# Stepwise mutation of a minibinder against a Methanomicrobiaceae DUF2007 domain-containing protein

Target sequence: MVIRVHEQKDLIEKVKLVFSNYTDLDIVMGELASLGFLRTGGNPDILALENTELELYIHINIDNNEKILNYEVLTFDDIKKSLE

Starting binder: SRSREILAALEEANQRAAELIEATPYVSAELLKTFHQLNIVYRLFEKELERIEREGLEGDPELVEKNERLGDKAHEGFMELIRALEETLAAEQ

Predicted structure:
Amino acid sequence: MVIRVHEQKDLIEKVKLVFSNYTDLDIVMGELASLGFLRTGGNPDILALENTELELYIHINIDNNEKILNYEVLTFDDIKKSLE
Amino acid sequence: SRSREILAALEEANQRAAELIEATPYVSAELLKTFHQLNIVYRLFEKELERIEREGLEGDPELVEKNERLGDKAHEGFMELIRALEETLAAEQ
């Protein structure tokens, strides 16, 4: 299936805006959900989300007080290429 | 088929990694990130294999071998993750 590259790039920019506009973890998670991201976990204490339709992965690093320290947005292709 | 053997190996490795994560009280964020990223690659391998079979493309060696290399790399990654998880569990006991 061919991924819609321009829609993917647009979504990445929207994700960056979410983290730029909000610092509260609960608010950020709600905004990412509205953009179609679902938490991938079943295992405790990892904040990883996926948008499967546009093949994006987000990892959020937090401290012990649930303060966001940083985040990373990767395409599934970025992840695949990291194994090459 | 070799592709199906790789799929079975990935299923087994994914299950083993998940069991180790569940059994290990303090798994590093880096290992959990690796687990989730390997699962993405595993799903990409499975999706492409299903497409190859659905579209009757098994006779195209370039497509099949490319996907098998991806599956092999994912399996390698799972085995490295499993070793790291086993070391973590042993150190915590």

All structures and binding effects here are model predictions, and experiments might show otherwise.

## Trial 1: I21Y/L32M/Q37I/K73Y

The starting binder served as the template. Its L32 packed on target I46 and its Q37 on target Y57 and I79, while K73 grazed target L83 and I21 had no steady partner. The variant ranked far lower and was discarded. It could not be placed reliably on the target, leaving no contacts to explain the drop.

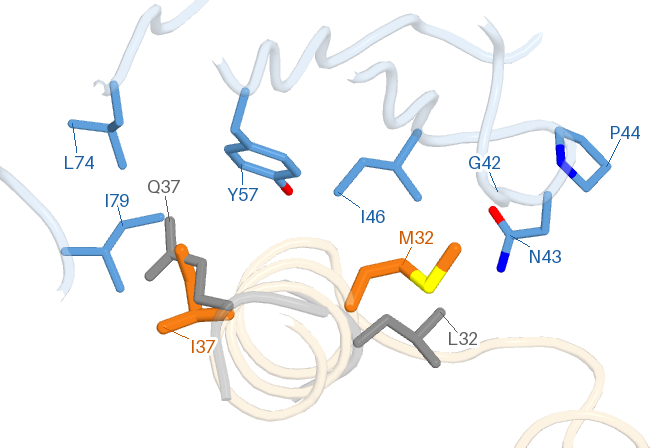
L32M and Q37I near target I46, Y57 and I79, with old side chains gray, new ones orange and target residues blue. The close-ups each come from a single predicted structure, whose polar contacts are dashed; some don't hold up in repeat predictions, and the text doesn't count them.

## Trial 2: L32V/L44F/L70I/A74M

Binder L32, L44 and L70 rested on target I46, F76 and K80, respectively, and A74 lay at the edge of target L83. Their replacement was computed to be strongly unfavorable, and the template stood. No dependable complex emerged. All four positions stayed hydrophobic, suggesting that side-chain shape mattered as well as polarity.

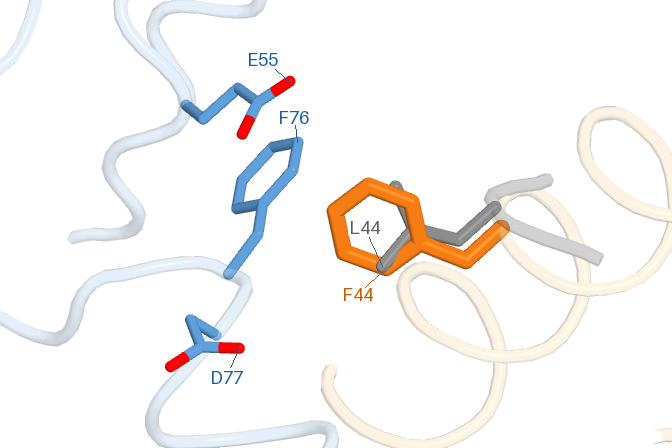
L44F beside target E55, F76 and D77.

## Trial 3: K33I/L63A

Binder K33, in helix 2, packed on target H59 and formed a salt bridge with target E72. L63, in helix 3, had no steady target contact. The pair was expected to enhance affinity and became the template. I33 gave up the salt bridge, kept H59 and added target I46. A compact, uncharged side chain may suit this partly hydrophobic strand surface better than lysine, although an indirect contribution from A63 could not be excluded.

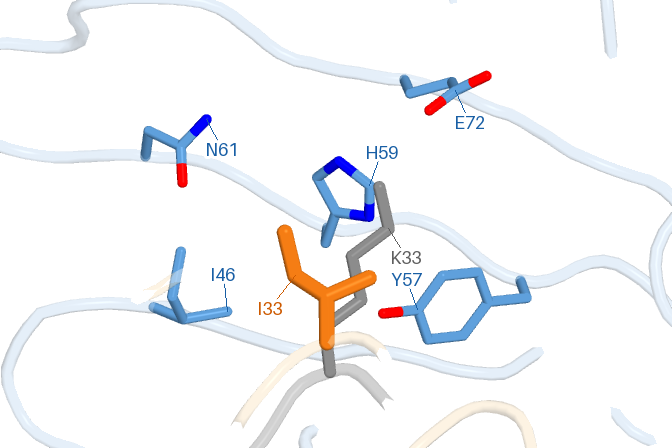
K33I among target I46, H59 and E72.

## Trial 4: L32Y/Q37F/V41T/K47M

Along helix 2, L32 contacted target N43 and I46, Q37 target Y57 and I79, and V41 target I79 and L83; K47 only brushed target E55. This variant ranked lower and was not kept. Y32 added packing on target G41 and G42 and a hydrogen bond to the G42 backbone, and F37 reached target L74, but T41 lost I79. Placing a hydroxyl against a hydrophobic patch may have outweighed the added contacts.

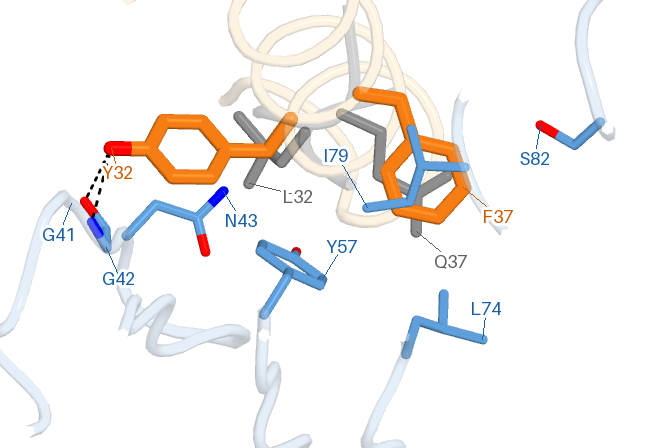
Q37F and L32Y with target G41, G42, Y57, L74 and I79.

## Trial 5: I21H/I40V/R43H/L44I

Binder I40 packed against target E50, Y57 and F76, R43 paired with target E50, and L44 lay on target F76. I21, in helix 1, skimmed target N43. The mutations were expected to reduce affinity sharply and were dropped. V40 kept F76 and gained target I79 but lost E50 and Y57, while I44 added target K80. Neither histidine held a steady contact. Losing both the salt bridge and the packing on Y57 was a plausible cause.

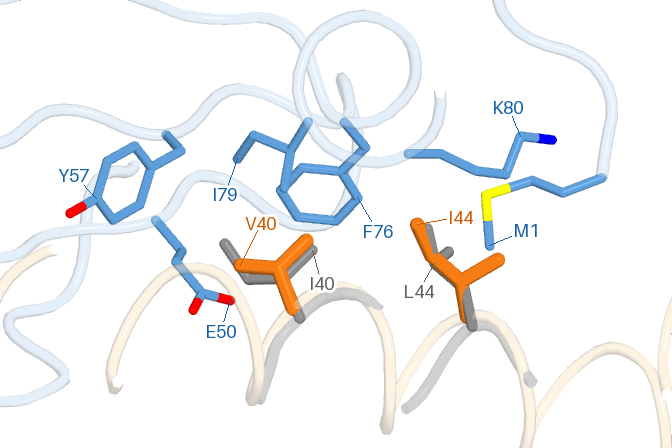
I40V and L44I facing target E50, Y57, F76 and K80.

## Trial 6: I33N/R43Y

In the template, I33 packed on target I46 and H59, and R43 formed the salt bridge to target E50. The double mutant ranked about level, so the template was retained. N33 preserved both contacts and hydrogen-bonded to target Y57, while Y43 traded the salt bridge for packing on target T52 and F76. Apparently neither isoleucine nor the salt bridge was indispensable when other interactions were available.

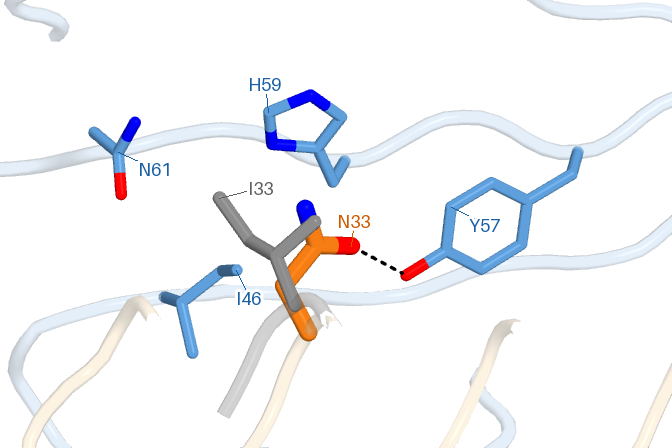
I33N near target I46, Y57 and H59.

## Trial 7: I33V/H36N/I40V/K47F

Binder H36 hydrogen-bonded to target N43 and packed on target A48 and Y57. I33 lay on target I46 and H59, I40 on target E50, Y57 and F76, and K47 just reached target E55. The set was computed to be highly unfavorable and was not adopted. V33 kept its partners, but N36 lost the hydrogen bond, V40 exchanged E50 for target I79, and F47 found no steady partner. Three shorter side chains probably covered the target strands less snugly.

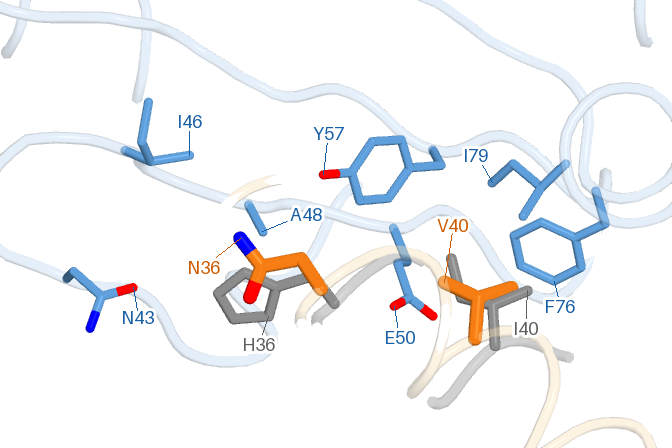
H36N and I40V with target N43, A48, E50, Y57 and F76.

## Trial 8: K47T/L70Q/K73L/A74K

In helix 3, L70 packed on target K80, and K73 and A74 lightly touched target L83. Binder K47 made similarly slight contact with target E55. Ranking far lower, the variant was set aside. The binder shifted on the target: Q70 left K80 to hydrogen-bond with target E84, K74 packed on L83, and T47 and L73 had no steady contacts. A polar residue at 70 and a long one at 74 may have disturbed the seating of helix 3.

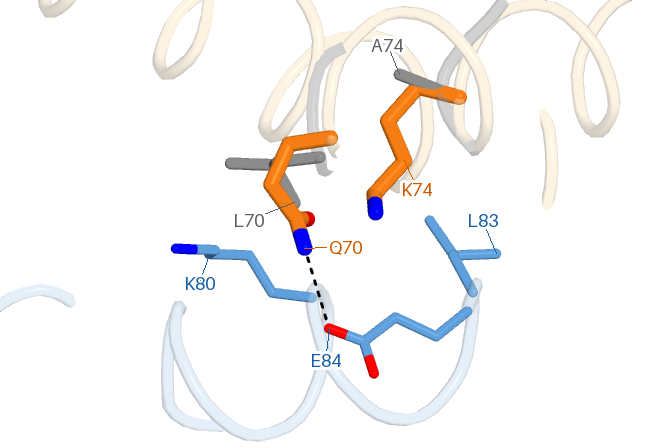
L70Q and A74K beside target K80, L83 and E84.

## Trial 9: L7G/Q37K/K47R/K73R

Binder Q37 lay on target Y57 and I79, K47 and K73 grazed target E55 and L83, respectively, and L7 had no steady target contact. Predicted affinity was essentially unchanged, and the template remained. K37 kept both partners, R47 formed a salt bridge with E55, and R73 packed on target L83 and E84. Any benefit from the arginines may have been offset by the charge at 37 or by a helix-weakening glycine at 7.

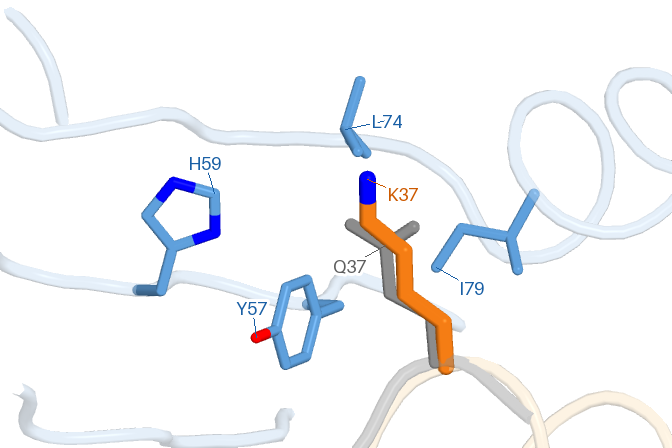
Q37K near target Y57, H59 and I79.

## Trial 10: L32A/I40T/L70M/K73Y

These mutations replaced L32 on target N43 and I46, I40 on target E50, Y57 and F76, L70 on target K80, and K73 at the margin of target L83. They were expected to reduce affinity greatly and were rejected. The binding mode was too uncertain to interpret, though truncating L32 and making position 40 polar would both remove hydrophobic surface.

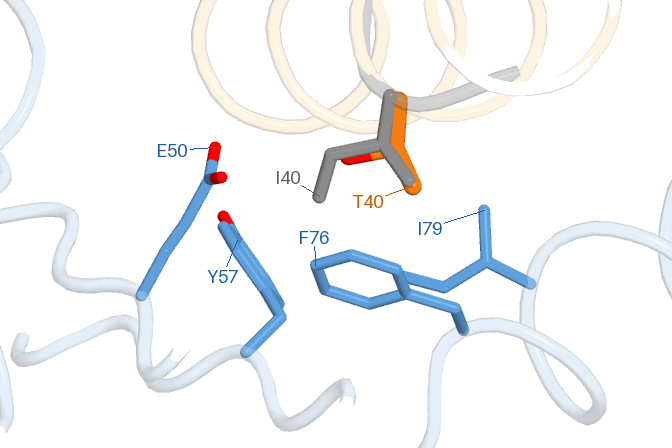
I40T, overlaid on the template's pose, with target E50, Y57 and F76.

## Trial 11: I21F/V41L

Binder V41 sat against target I79 and L83, whereas I21 made only glancing contact with target N43. The pair ranked far below the template and was discarded. L41 added target K80 and binder K73 settled onto L83, but binder L38 lost its packing there. F21 made no steady target contact. The larger leucine may have crowded the patch, or phenylalanine may have strained the binder's own fold.

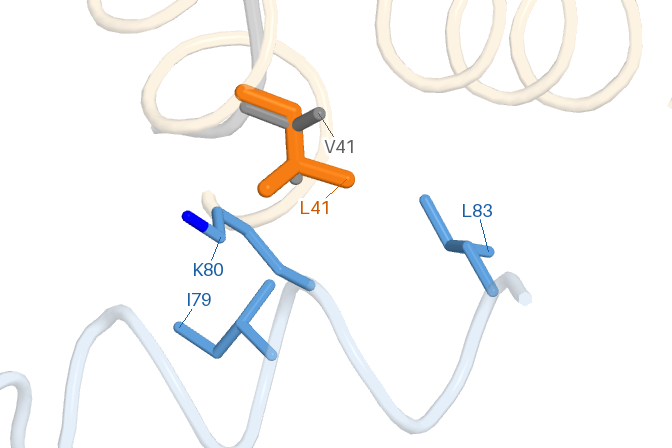
V41L against target I79, K80 and L83.

## Trial 12: L38F/I40V/K73M/A74H

Binder L38 packed on target L83, which K73 and A74 also brushed, and I40 contacted target E50, Y57 and F76. The combination was computed to be very unfavorable, leaving the template in place. F38 stayed on L83, V40 kept its partners and added target I79, M73 met target E84, and H74 had no steady contact. These modest changes did not explain so large a drop.

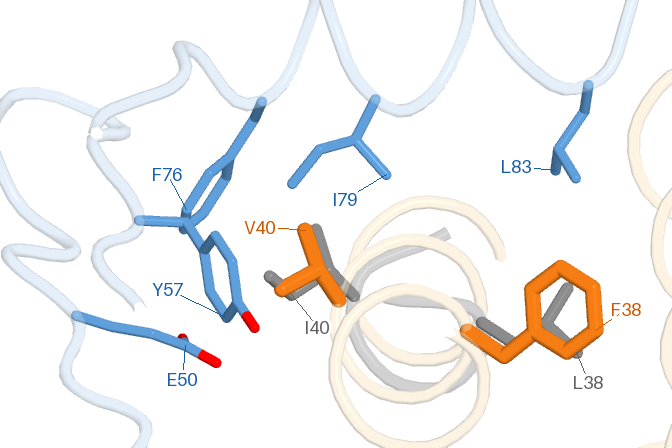
I40V and L38F with target Y57, F76, I79 and L83.

## Trial 13: I21V/L32W/L70A/K73A

Binder L32 packed on target N43 and I46, and L70 on target K80; I21 and K73 skimmed target N43 and L83, respectively. The variant was expected to reduce affinity and was not carried forward. W32 kept only N43, and binder H36 lost target Y57. V21 had no steady contact, and both alanines made only marginal ones. Tryptophan may have been too bulky to settle on I46, and alanine too short to cover K80.

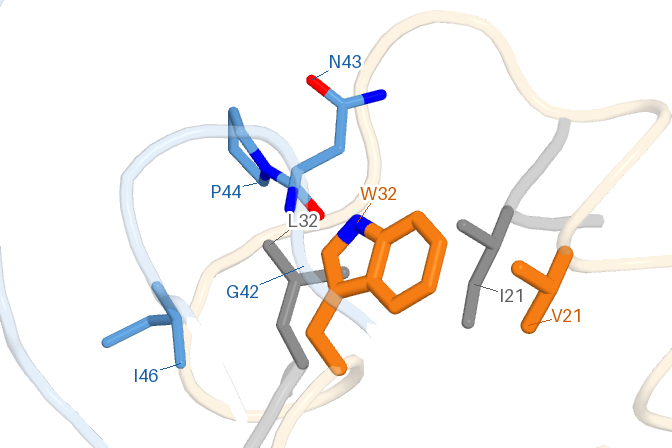
L32W and I21V near target G42, N43 and I46.

## Trial 14: L32M/K47R/N67L/K73R

Binder L32 rested on target N43 and I46, K47 and K73 lay just within reach of target E55 and L83, respectively, and N67 had no steady partner. This variant ranked higher and became the template. M32 packed on target G42 and I46, and the backbone of binder V27 hydrogen-bonded to target N43. R47 formed a salt bridge with E55, R73 hydrogen-bonded to the L83 backbone, and L67 made no steady target contact.

Flexible methionine may have fitted the shallow surface by G42, while arginine's broad guanidinium group probably reached partners that lysine barely met. No single mutation could be credited, since both arginines had appeared in the neutral trial 9 and M32 in the unfavorable trial 1.

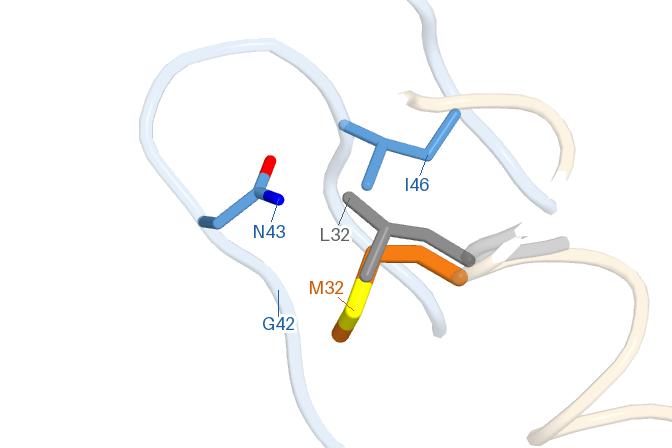
L32M beside target G42, N43 and I46.

## Trial 15: L70Q/A74R

Binder L70 packed on target K80, and A74 grazed target L83. The pair was computed to be unfavorable and was dropped. R74 packed on L83 and hydrogen-bonded to the backbones of K80 and L83, and binder V41 gained K80. However, Q70 had no steady contact, and binder R73 lost its hydrogen bond. The new arginine seemed to displace an existing interaction without making up for the leucine.

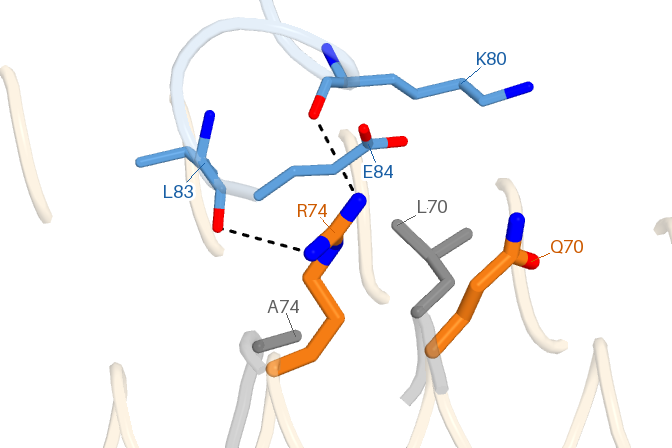
A74R and L70Q near target K80, L83 and E84.

## Trial 16: V27G/L38Q

V27, in a binder loop, made a backbone hydrogen bond to target N43, and binder L38 packed on target L83. The double mutant ranked lower, so the template was kept. Both new residues retained only faint contact with those partners, although binder M32 picked up N43. Glycine may have loosened the loop, and polar glutamine was probably a poor match for the target leucine.

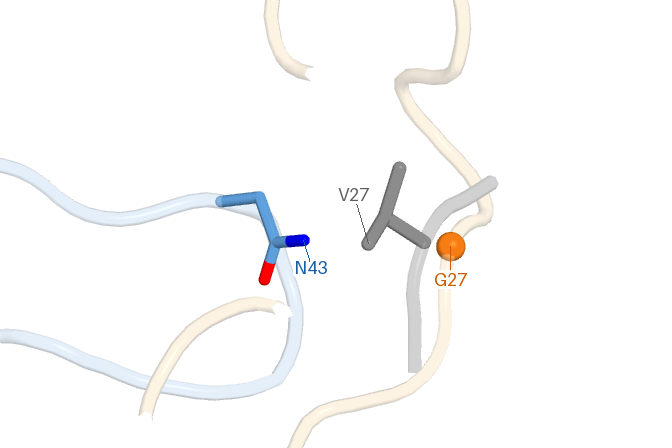
V27G next to target N43.

## Trial 17: I33S/Q37V/L44M/R73Y

Binder I33 contacted target I46 and H59, Q37 target Y57 and I79, and L44 target F76, while R73 hydrogen-bonded to the target L83 backbone. Replacing all four was expected to reduce affinity substantially, and the variant was discarded. No reliable complex was obtained, so the cause remained open. Trials 1 and 10, also with tyrosine at 73, had ended the same way.

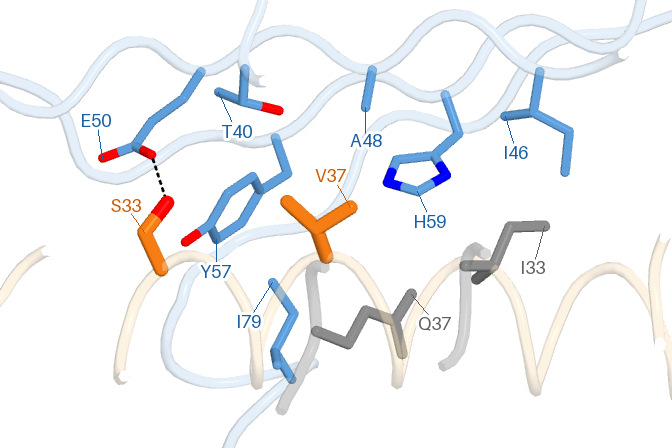
Q37V and I33S with target I46, Y57, H59 and I79.

## Trial 18: I40Y/A74Y

Binder I40 was seated among target E50, Y57 and F76, and A74 bordered target L83. The two tyrosines were computed to be strongly unfavorable and were not retained. The binder's position could not be determined with confidence. One or both rings may have been too large for the available space.

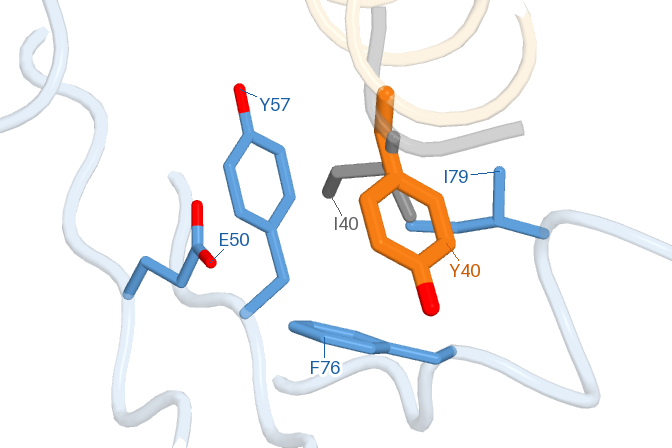
I40Y among target E50, Y57, F76 and I79.

## Final design and target preferences

The best design came from trial 14 and carried L32M/K33I/K47R/L63A/N67L/K73R. It ranked far higher than the starting binder, and its interface was predicted with confidence.

Final binder: SRSREILAALEEANQRAAELIEATPYVSAELMITFHQLNIVYRLFERELERIEREGLEGDPEAVEKLERLGDRAHEGFMELIRALEETLAAEQ

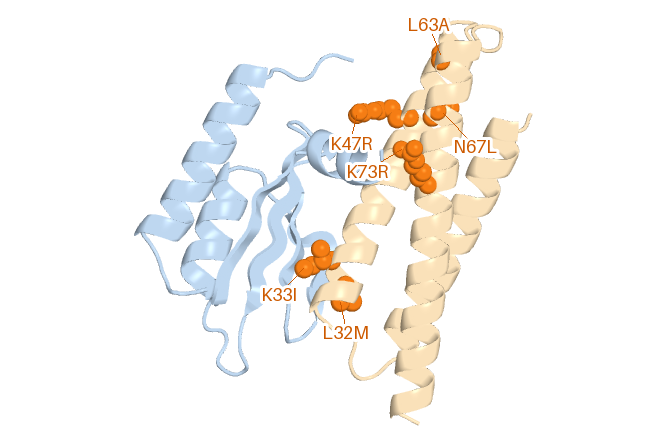
The final complex, with the target pale blue, the binder pale orange and side chains differing from the start as orange spheres.

The predictions favored a closely fitted, largely aliphatic face on binder helix 2. Its center was I40 against target E50, Y57 and F76, supported by L44 on target F76 and by L38 and V41 on target L83. Binder H36 and Q37 covered target Y57, and M32 and a compact, uncharged residue at 33 covered target I46. Outside this helix, the preferred designs kept L70 on target K80, a small A74, and V27 in the loop beside target N43. At the rim, they placed arginines at 43, 47 and 73 opposite target E50, E55 and the L83 backbone.

Every variant altering binder position 21, 40, 41, 44, 70 or 74 ranked lower, as did those with an aromatic residue at 32 or tyrosine at 73. These changes always came with others, so none was shown to be harmful alone. Overall, the predictions favored preserving the central fit and refining its edges over adding bulk or polarity to hydrophobic contacts.